# Tuning a nanobody against a bacterial nucleotidyltransferase domain

A tryptophan on a helix, near a cluster of aspartates, marks this site on a polymerase beta nucleotidyltransferase domain-containing protein from Pseudomonadota.

Target sequence: MKYGLSVQVIDQLRAVFSRYPDIKLVYLFGSRAAGNFRDGSDIDLAVLAPTMTESAFTALWNEVDSLPLVFKVDCIHFEQLENAALKQKILDSGVKFYPA

Starting nanobody (VHH): QVQLVESGGGLVQAGGSLRLSCAASGSTYRIRTMGWYRQAPGKQRELVAAISKYGDTKYADSVKGRFTISRGNAKNTVYLQMNSLSVEDTAVYYCAAMPKAVVGYMSDESKYHYWGQGTQVTVSS

In silico complex, binder last:
């Protein structure tokens, strides 16, 4: 168990990301990365993909949402975030999730 | 499949305060951003404030320092605290929500897929 997640859950998420070559890096952030999560906590993922189009990111999001997981997953496109403080917090305290 | 219900509107004297609430129900886990738009008679609808599930915010220049957007403990409710109200703040205030699947800036009205019915705020002089 890593971040309160089974290896199977981690592998399913990483398999989706591997199909999108524009993705350079994915950070886990939020409560799971901080270690203060509860059993029902969301899986919060920041996708660093400077060249990924809006349509490609939407396809990625829908693919992740279709996974048969009991967890709620939120993927954000890092380069589209407006808030510089949030972006910096992700860079400073996020945990590398992908590539493995 | 997301429903938004506004409350807290009404009549207030200039200089006064109001607190608006918006409760989201349905597939709320699919929402990234909630916000408030307003439309005065004869004017275009404009962003007032928005807040993401991560706490980042955006405000219209005309309300900065007077209005505060926040999320409730359950994260399915957003509040708009409106202080130092003036007659120019009179409008119908709409709660709106942007899905997680949509990419766009918090100020991009076309990316808000879910809308409430609106609540009237009237500021008297």
């Amino acid at each position: 168990m890593k971040y309160g997640l089974s290896v199977q859950v981690i592998d399913q998420l990483r398999a989706v990301f591997s199909r999108y070559p524009d993705i350079k890096l994915v950070y886990l952030f939020g409560s799971r990365a901080a270690g203060n999560f509860r059993d029902g906590s969301d899986i919060d993922l920041a996708v660093l993909a400077p060249t990924m189009t809006e349509s490609a990111f939407t396809a990625l999001w829908n693919e992740v949402d279709s996974l048969p997981l009991v967890f709620k997953v939120d993927c954000i496109h890092f380069e589209q975030l407006e808030n510089a403080a949030l972006k910096q917090k992700i860079l400073d305290s996020g945990v590398k999730f992908y590539p493995a | 499949q997301v429903q938004l219900v506004e409350s807290g509107g009404g009549l207030v004297q200039a200089g006064g305060s109001l607190r608006l609430s918006c409760a989201a129900s349905g597939s709320t886990y699919r929402i990234r951003t909630m916000g408030w738009y307003r439309q005065a008679p004869g004017k275009q609808r404009e962003l007032v404030a928005a807040i993401s599930k991560y706490g980042d915010t955006k405000y219209a220049d005309s309300v900065k320092g007077r209005f505060t957007i926040s999320r409730g403990n359950a994260k399915n409710t957003v509040y708009l605290q409106m202080n130092s109200l003036s007659v120019e703040d009179t409008a119908v205030y709409y709660c709106a929500a942007m899905p997680k699947a949509v990419v766009g800036y918090m100020s991009d009205e076309s990316k808000y897929h879910y809308w409430g019915q609106g609540t009237q705020v009237t500021v008297s002089s």

All structures and binding changes described here were computed, and none was measured experimentally. Numbering is sequential along each chain and follows no antibody scheme.

In the starting model, the binder's CDR3 lay against that tryptophan, Trp61, and its helical neighbours Glu54 and Phe57. CDR2 met the target's Asp42, Asp44 and Asp74 and a hydrophobic patch of Phe29, Ile76 and Leu86, while CDR1 reached Asp65 and Lys72.

## Trial 1: Y29D

Tyr29 in the binder's CDR1, which rested against target Lys72, became aspartate. Predicted affinity increased, and the variant became the current lead. Asp29 kept the packing and added a salt bridge to Lys72, so charge pairing probably helped. Elsewhere, binder Asp56 gained contact with target Leu86, and binder Ala101 lost its backbone hydrogen bond to target Thr58.

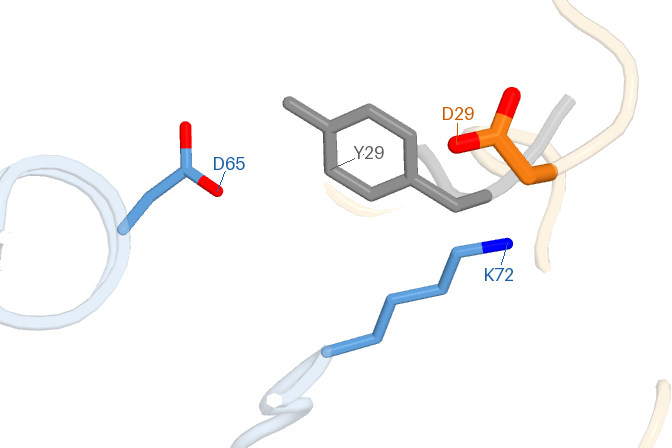
Y29D near target Asp65 and Lys72, with the old side chain gray, the new one orange and target residues blue. Throughout, dashed lines are the polar contacts of just the one model drawn; the discussion ignores those that don't recur across predictions.

## Trial 2: K53H

Histidine replaced CDR2's Lys53, which formed salt bridges with target Asp42 and Asp44. The variant ranked lower than the current lead and could not be placed reliably. Shorter and mostly neutral, histidine presumably suited these carboxylates less well.

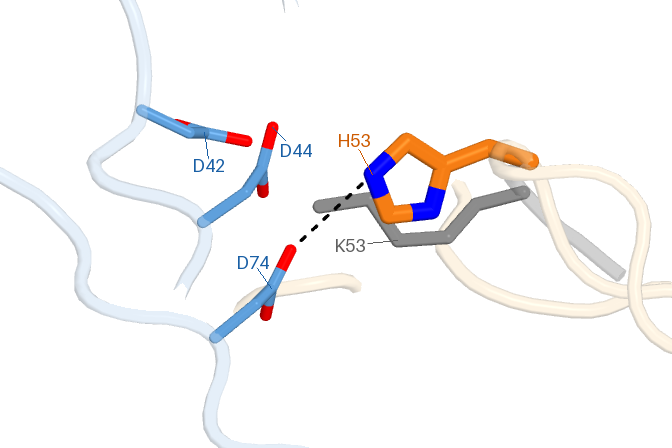
K53H beside target Asp42, Asp44 and Asp74.

## Trial 3: R32K

Arg32 in CDR1 paired with target Asp74, hydrogen-bonded to the Cys75 backbone and leaned on Ile76. Changing it to lysine brought a large predicted loss and left the pose uncertain. Since the charge was preserved, the reach and hydrogen-bonding geometry of the guanidinium group probably mattered.

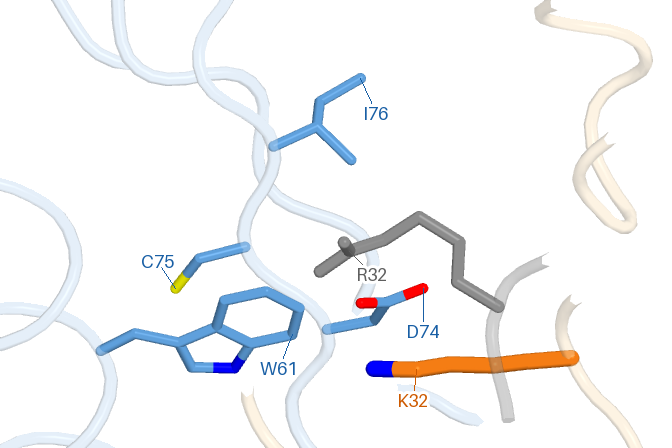
R32K with target Trp61, Asp74, Cys75 and Ile76.

## Trial 4: K111F

Phenylalanine took the place of CDR3's Lys111, the salt-bridge partner of target Glu54. Computed binding went down sharply, and no dependable complex emerged. An aromatic ring cannot reproduce that ion pair, which may explain the loss.

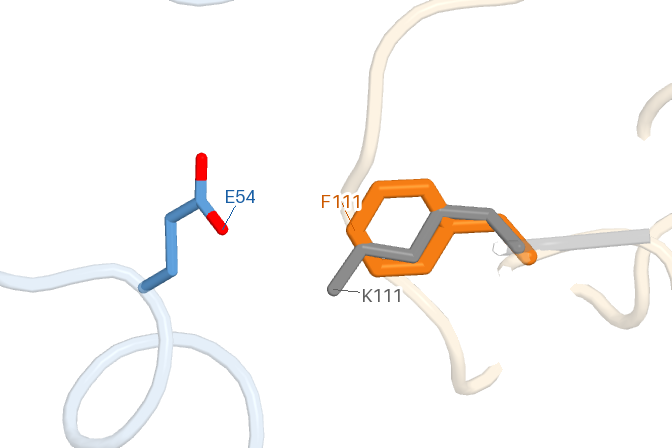
K111F next to target Glu54.

## Trial 5: V103E

Val103 in CDR3, nestled against target Glu54, Phe57 and Gln80, became glutamate. This design was predicted to bind more weakly. Its placement was doubtful, but a carboxylate near Glu54 would plausibly be repelled.

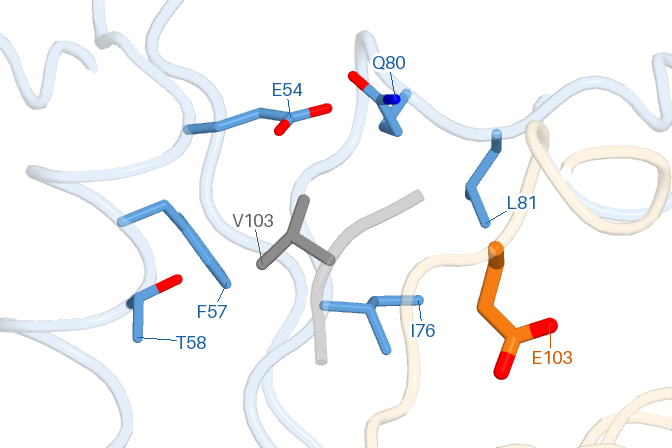
V103E laid onto the earlier design's pose, near target Glu54, Phe57 and Gln80.

## Trial 6: G104A

Alanine added a methyl group at CDR3's Gly104, which only grazed target Glu54. Predicted affinity decreased. Ala104 made no consistent contact, and binder Asp56 lost its packing against target Leu86. The loop may have needed glycine's small size or backbone freedom.

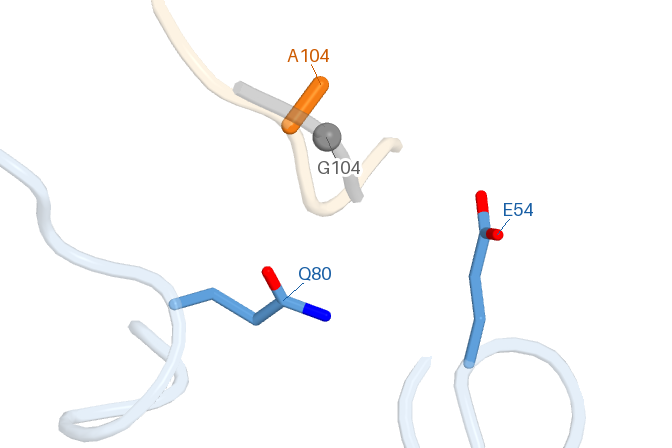
G104A with target Glu54 and Gln80.

## Trial 7: M106N

Met106 in CDR3, whose backbone hydrogen-bonded to target Glu82, was changed to asparagine. The variant ranked far lower, with no trustworthy pose. A backbone contact does not explain such sensitivity to the side chain; perhaps a hydrophobic residue here supported the loop's shape.

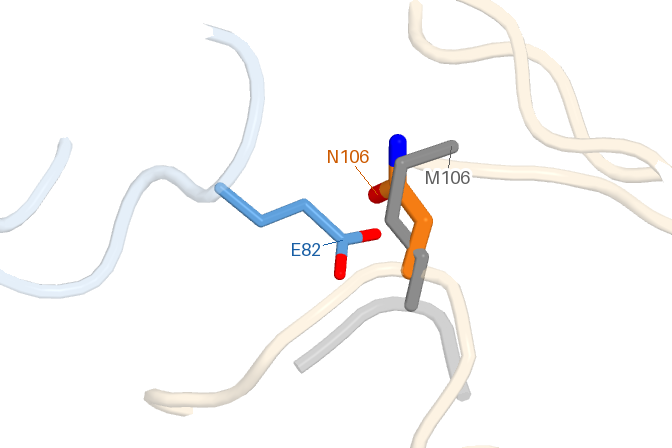
M106N beside target Glu82.

## Trial 8: R32G

Glycine removed the side chain that binder Arg32 extended to target Asp74, Cys75 and Ile76. Predicted affinity decreased steeply, and the binding mode was unresolved. Together with the lysine result, this suggested a specific need for arginine.

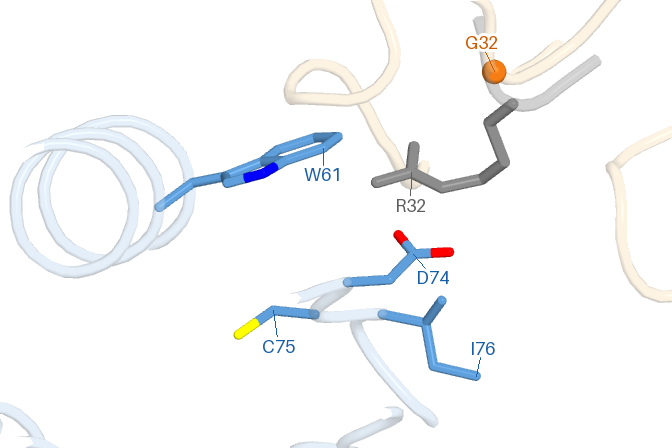
R32G with target Trp61, Asp74, Cys75 and Ile76.

## Trial 9: T57A

Thr57 in CDR2, in marginal contact with target Asn83, became alanine. Computed binding was essentially unchanged, and the current lead stayed. Ala57 brushed Asn83 just as lightly, suggesting that the threonine hydroxyl contributed little.

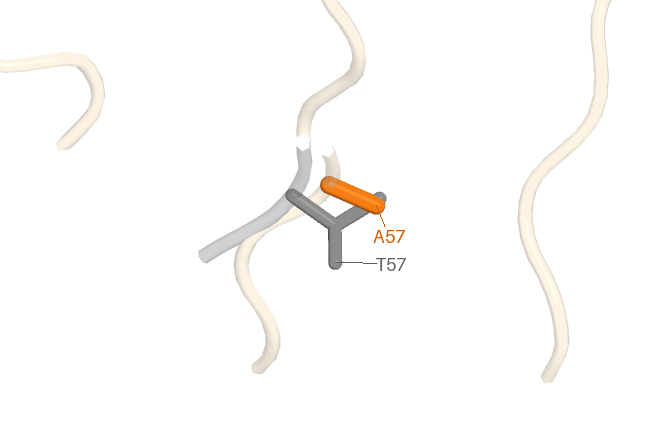
T57A, with no target residue close enough to be drawn.

## Trial 10: D56N

CDR2's Asp56, lying against target Asn83 and Leu86, was exchanged for its amide counterpart, asparagine. The predicted loss was large, and the nanobody had no convincing placement. With shape nearly conserved, the carboxylate's charge or ability to accept hydrogen bonds probably mattered, although the packing contacts did not show why.

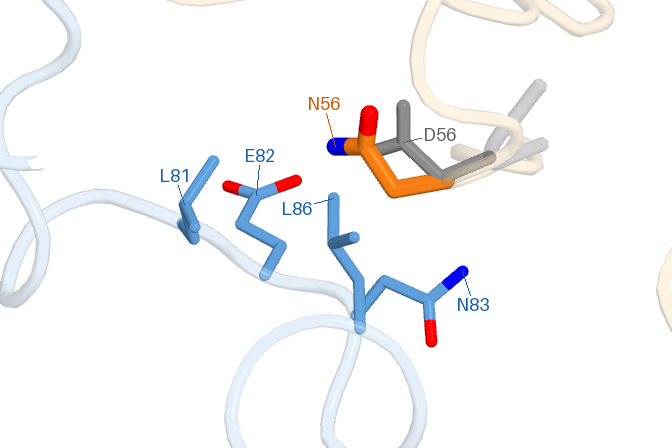
D56N among target Leu81, Glu82, Asn83 and Leu86.

## Trial 11: V103Q

Binder Val103, against target Glu54, Phe57 and Gln80, was this time changed to glutamine. The variant ranked higher and became the current lead, carrying Y29D and V103Q.

In a shifted pose, Gln103 lay on target Trp61 and hydrogen-bonded to Trp61, Asp65 and the backbone of Val73 and Cys75. A neutral amide can both donate and accept hydrogen bonds, which may explain its advantage over glutamate on this acidic surface. Binder Lys53 gained a salt bridge to target Asp74, and the binder's Gly55 backbone bonded to target Asn83. In exchange, CDR1 lost Asp29's packing on target Lys72, Arg30's bridge to target Asp65 and Arg32's bond to target Cys75, while Arg32 approached the like charge of Lys72.

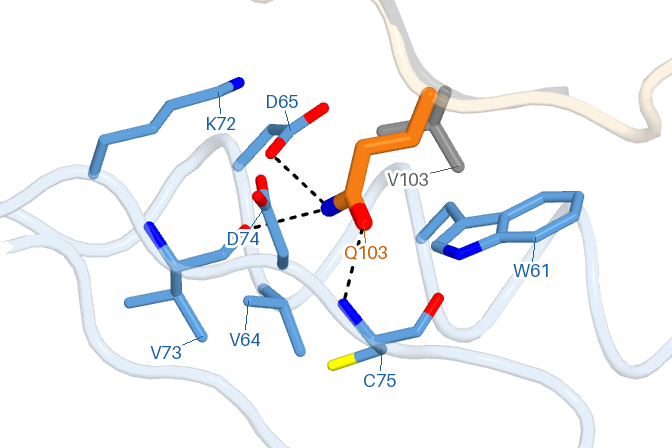
V103Q with the old binder laid onto the new pose, near target Trp61, Asp65, Val73 and Cys75.

## Trial 12: K53F

Binder Lys53, now paired with target Asp42 and Asp74, became phenylalanine. Computed binding went down. The ring scarcely reached Asp42, and the pose moved, restoring salt bridges from binder Asp29 and Arg30 to target Lys72 and Asp65, respectively. As with histidine, losing the positive charge among the aspartates was the likely cost.

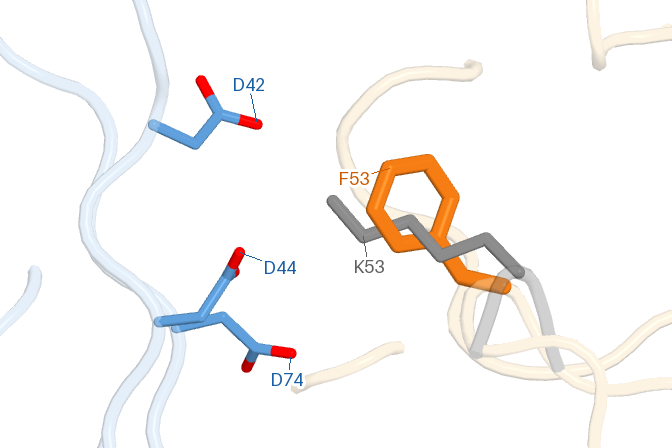
K53F beside target Asp42, Asp44 and Asp74.

## Trial 13: G104E

Glutamate replaced binder Gly104, which in the current lead just skimmed target Trp61. The design was predicted to bind much more weakly and had no reliable pose. Added bulk may have disturbed the loop, with negative charge a further burden near an acidic surface.

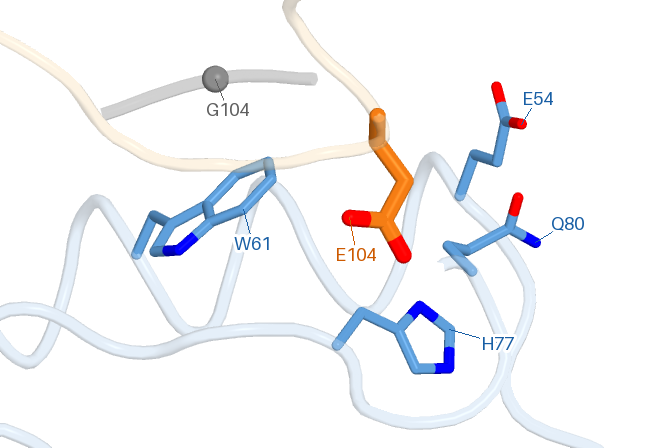
G104E laid onto the earlier design's pose, with target Glu54, Trp61, His77 and Gln80.

## Trial 14: Y54R

Tyr54 in CDR2 sat against target Phe29, Asp44, Ile76 and Leu86 and hydrogen-bonded to Asp44 and Asp74. With arginine there, the design ranked lower. Arg54 formed salt bridges to those aspartates and still touched Phe29 and Ile76, but not Leu86. The added charge apparently could not make up for the ring's fit in this partly hydrophobic pocket.

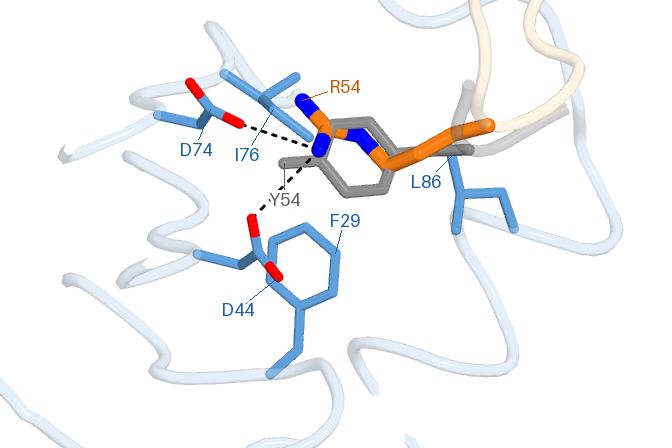
Y54R among target Phe29, Asp44, Asp74, Ile76 and Leu86.

## Trial 15: D56K

Lysine reversed the charge of binder Asp56, which now touched target Leu81 and Asn83 and hydrogen-bonded to the backbone of Glu82 and Asn83. A large predicted loss followed, leaving the complex poorly defined. Lysine's side chain cannot accept bonds from backbone amides and asparagine does so less strongly than aspartate, a plausible reason for both results.

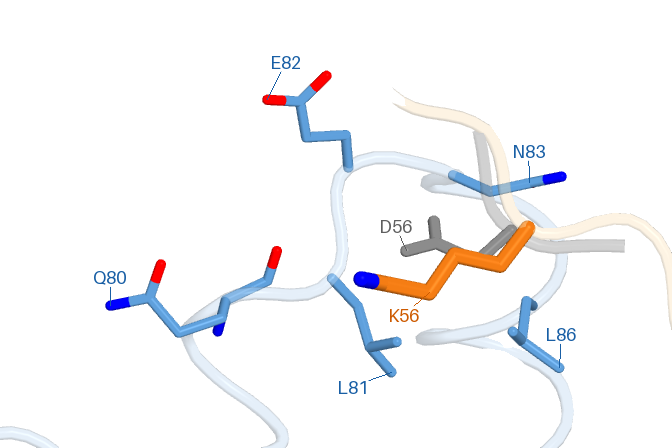
D56K laid onto the earlier design's pose, near target Leu81, Glu82, Asn83 and Leu86.

## Trial 16: Q103M

Methionine replaced binder Gln103, which was hydrogen-bonded to target Trp61, Asp65, Val73 and Cys75. The variant ranked about level with the current lead, so glutamine stayed. Met103 settled against target Trp61, Val64, Asp65, Asp74 and Cys75, suggesting that packing by a long neutral side chain could offset the lost hydrogen bonds.

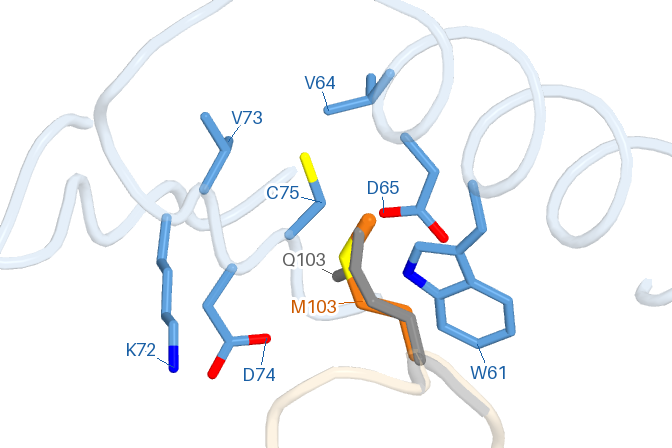
Q103M with target Trp61, Val64, Asp65, Asp74 and Cys75.

## Trial 17: A101D

Ala101 in CDR3, only just within reach of target Lys72, became aspartate. Predicted affinity held roughly steady, and the substitution was not kept. Asp101 remained peripheral and formed no salt bridge, so a merely nearby opposite charge seemed to offer little.

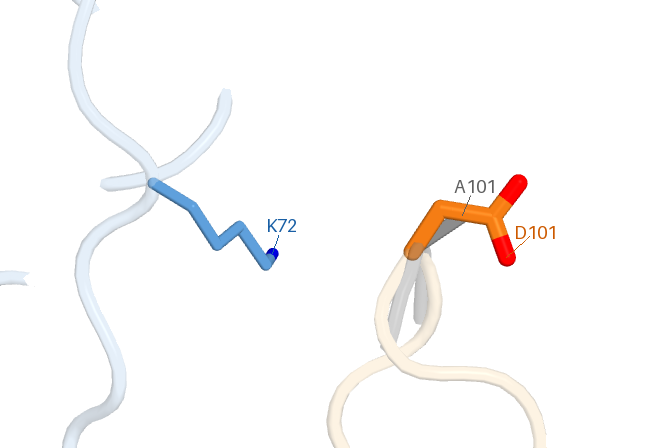
A101D near target Lys72.

## Trial 18: G104L

Binder Gly104, at the fringe of target Trp61, was changed to leucine. Computed binding went down markedly, and the pose became uncertain. Small, acidic and bulky hydrophobic replacements had all lost ground, pointing to a need for glycine's compactness or flexibility.

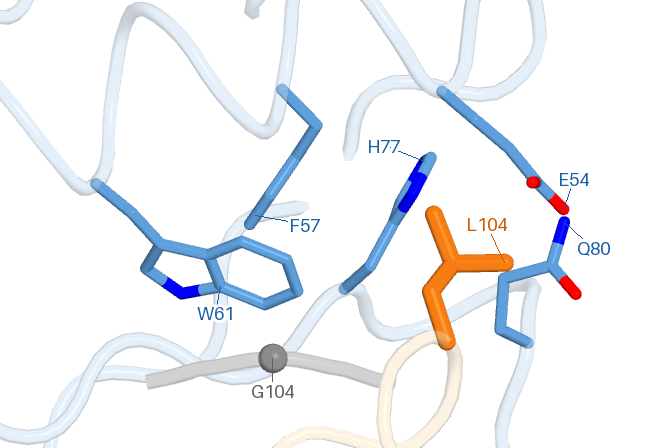
G104L laid onto the earlier design's pose, near target Glu54, Phe57, Trp61, His77 and Gln80.

## Trial 19: M106L

Leucine replaced binder Met106, which had no persistent target contact in the current lead. The variant was predicted to bind much more tightly and took over as the lead.

The pose shifted, and the Leu106 backbone hydrogen-bonded to target Glu82. Binder Asp29, Arg30 and Arg32 regained their respective contacts with target Lys72, Asp65 and Cys75, and Arg32 moved clear of Lys72. Binder Lys53 and Gly55 gave up their links to target Asp74 and Asn83. Leucine may have acted indirectly, its branched hydrophobic side chain shaping CDR3 in a way polar asparagine could not.

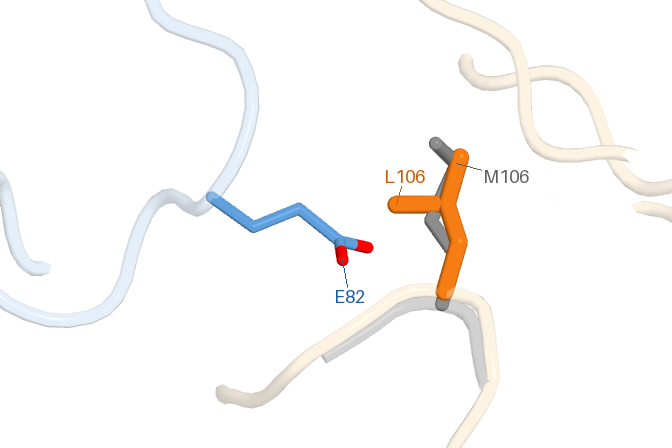
M106L with the old binder laid onto the new pose, beside target Glu82.

## The final design and what the target favors

The best design combined Y29D, V103Q and M106L. It ranked far higher than the start, with a confidently predicted interface.

Final sequence: QVQLVESGGGLVQAGGSLRLSCAASGSTDRIRTMGWYRQAPGKQRELVAAISKYGDTKYADSVKGRFTISRGNAKNTVYLQMNSLSVEDTAVYYCAAMPKAVQGYLSDESKYHYWGQGTQVTVSS

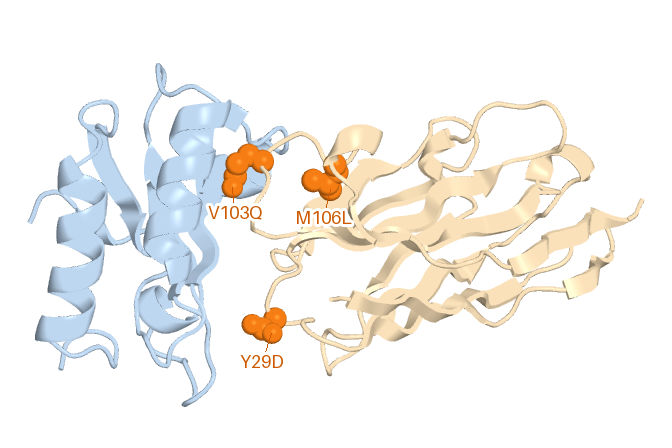
The whole final complex, with the target pale blue, the binder pale orange and side chains that differ from the start as orange spheres.

The predictions favored a binder that matched this largely acidic site with well-placed charges: Arg32 against target Asp74, Lys53 against Asp42 and Asp44, Lys111 against Glu54, and Asp29 against the basic Lys72. Binder Arg30 and Lys100 also formed salt bridges, though neither was varied. In CDR2, the predictions preferred aromatic Tyr54, spanning the hydrophobic patch and the aspartates, and the carboxylate of Asp56 beside target Asn83.

In CDR3, they favored a long neutral side chain at 103, glycine at 104 and hydrophobic leucine at 106. Gln103 ended up against target Phe57, Ile76 and His77, hydrogen-bonded to the backbone of Cys75 and His77, so its partners depended on the pose. Binder positions 57 and 101 tolerated the substitutions tried. The changes to avoid, by these predictions, were removing paired positive charges, replacing Tyr54 with arginine, putting an acid at 103, adding a side chain at 104 or placing polar asparagine at 106. Even the conservative-looking R32K and D56N carried large predicted losses.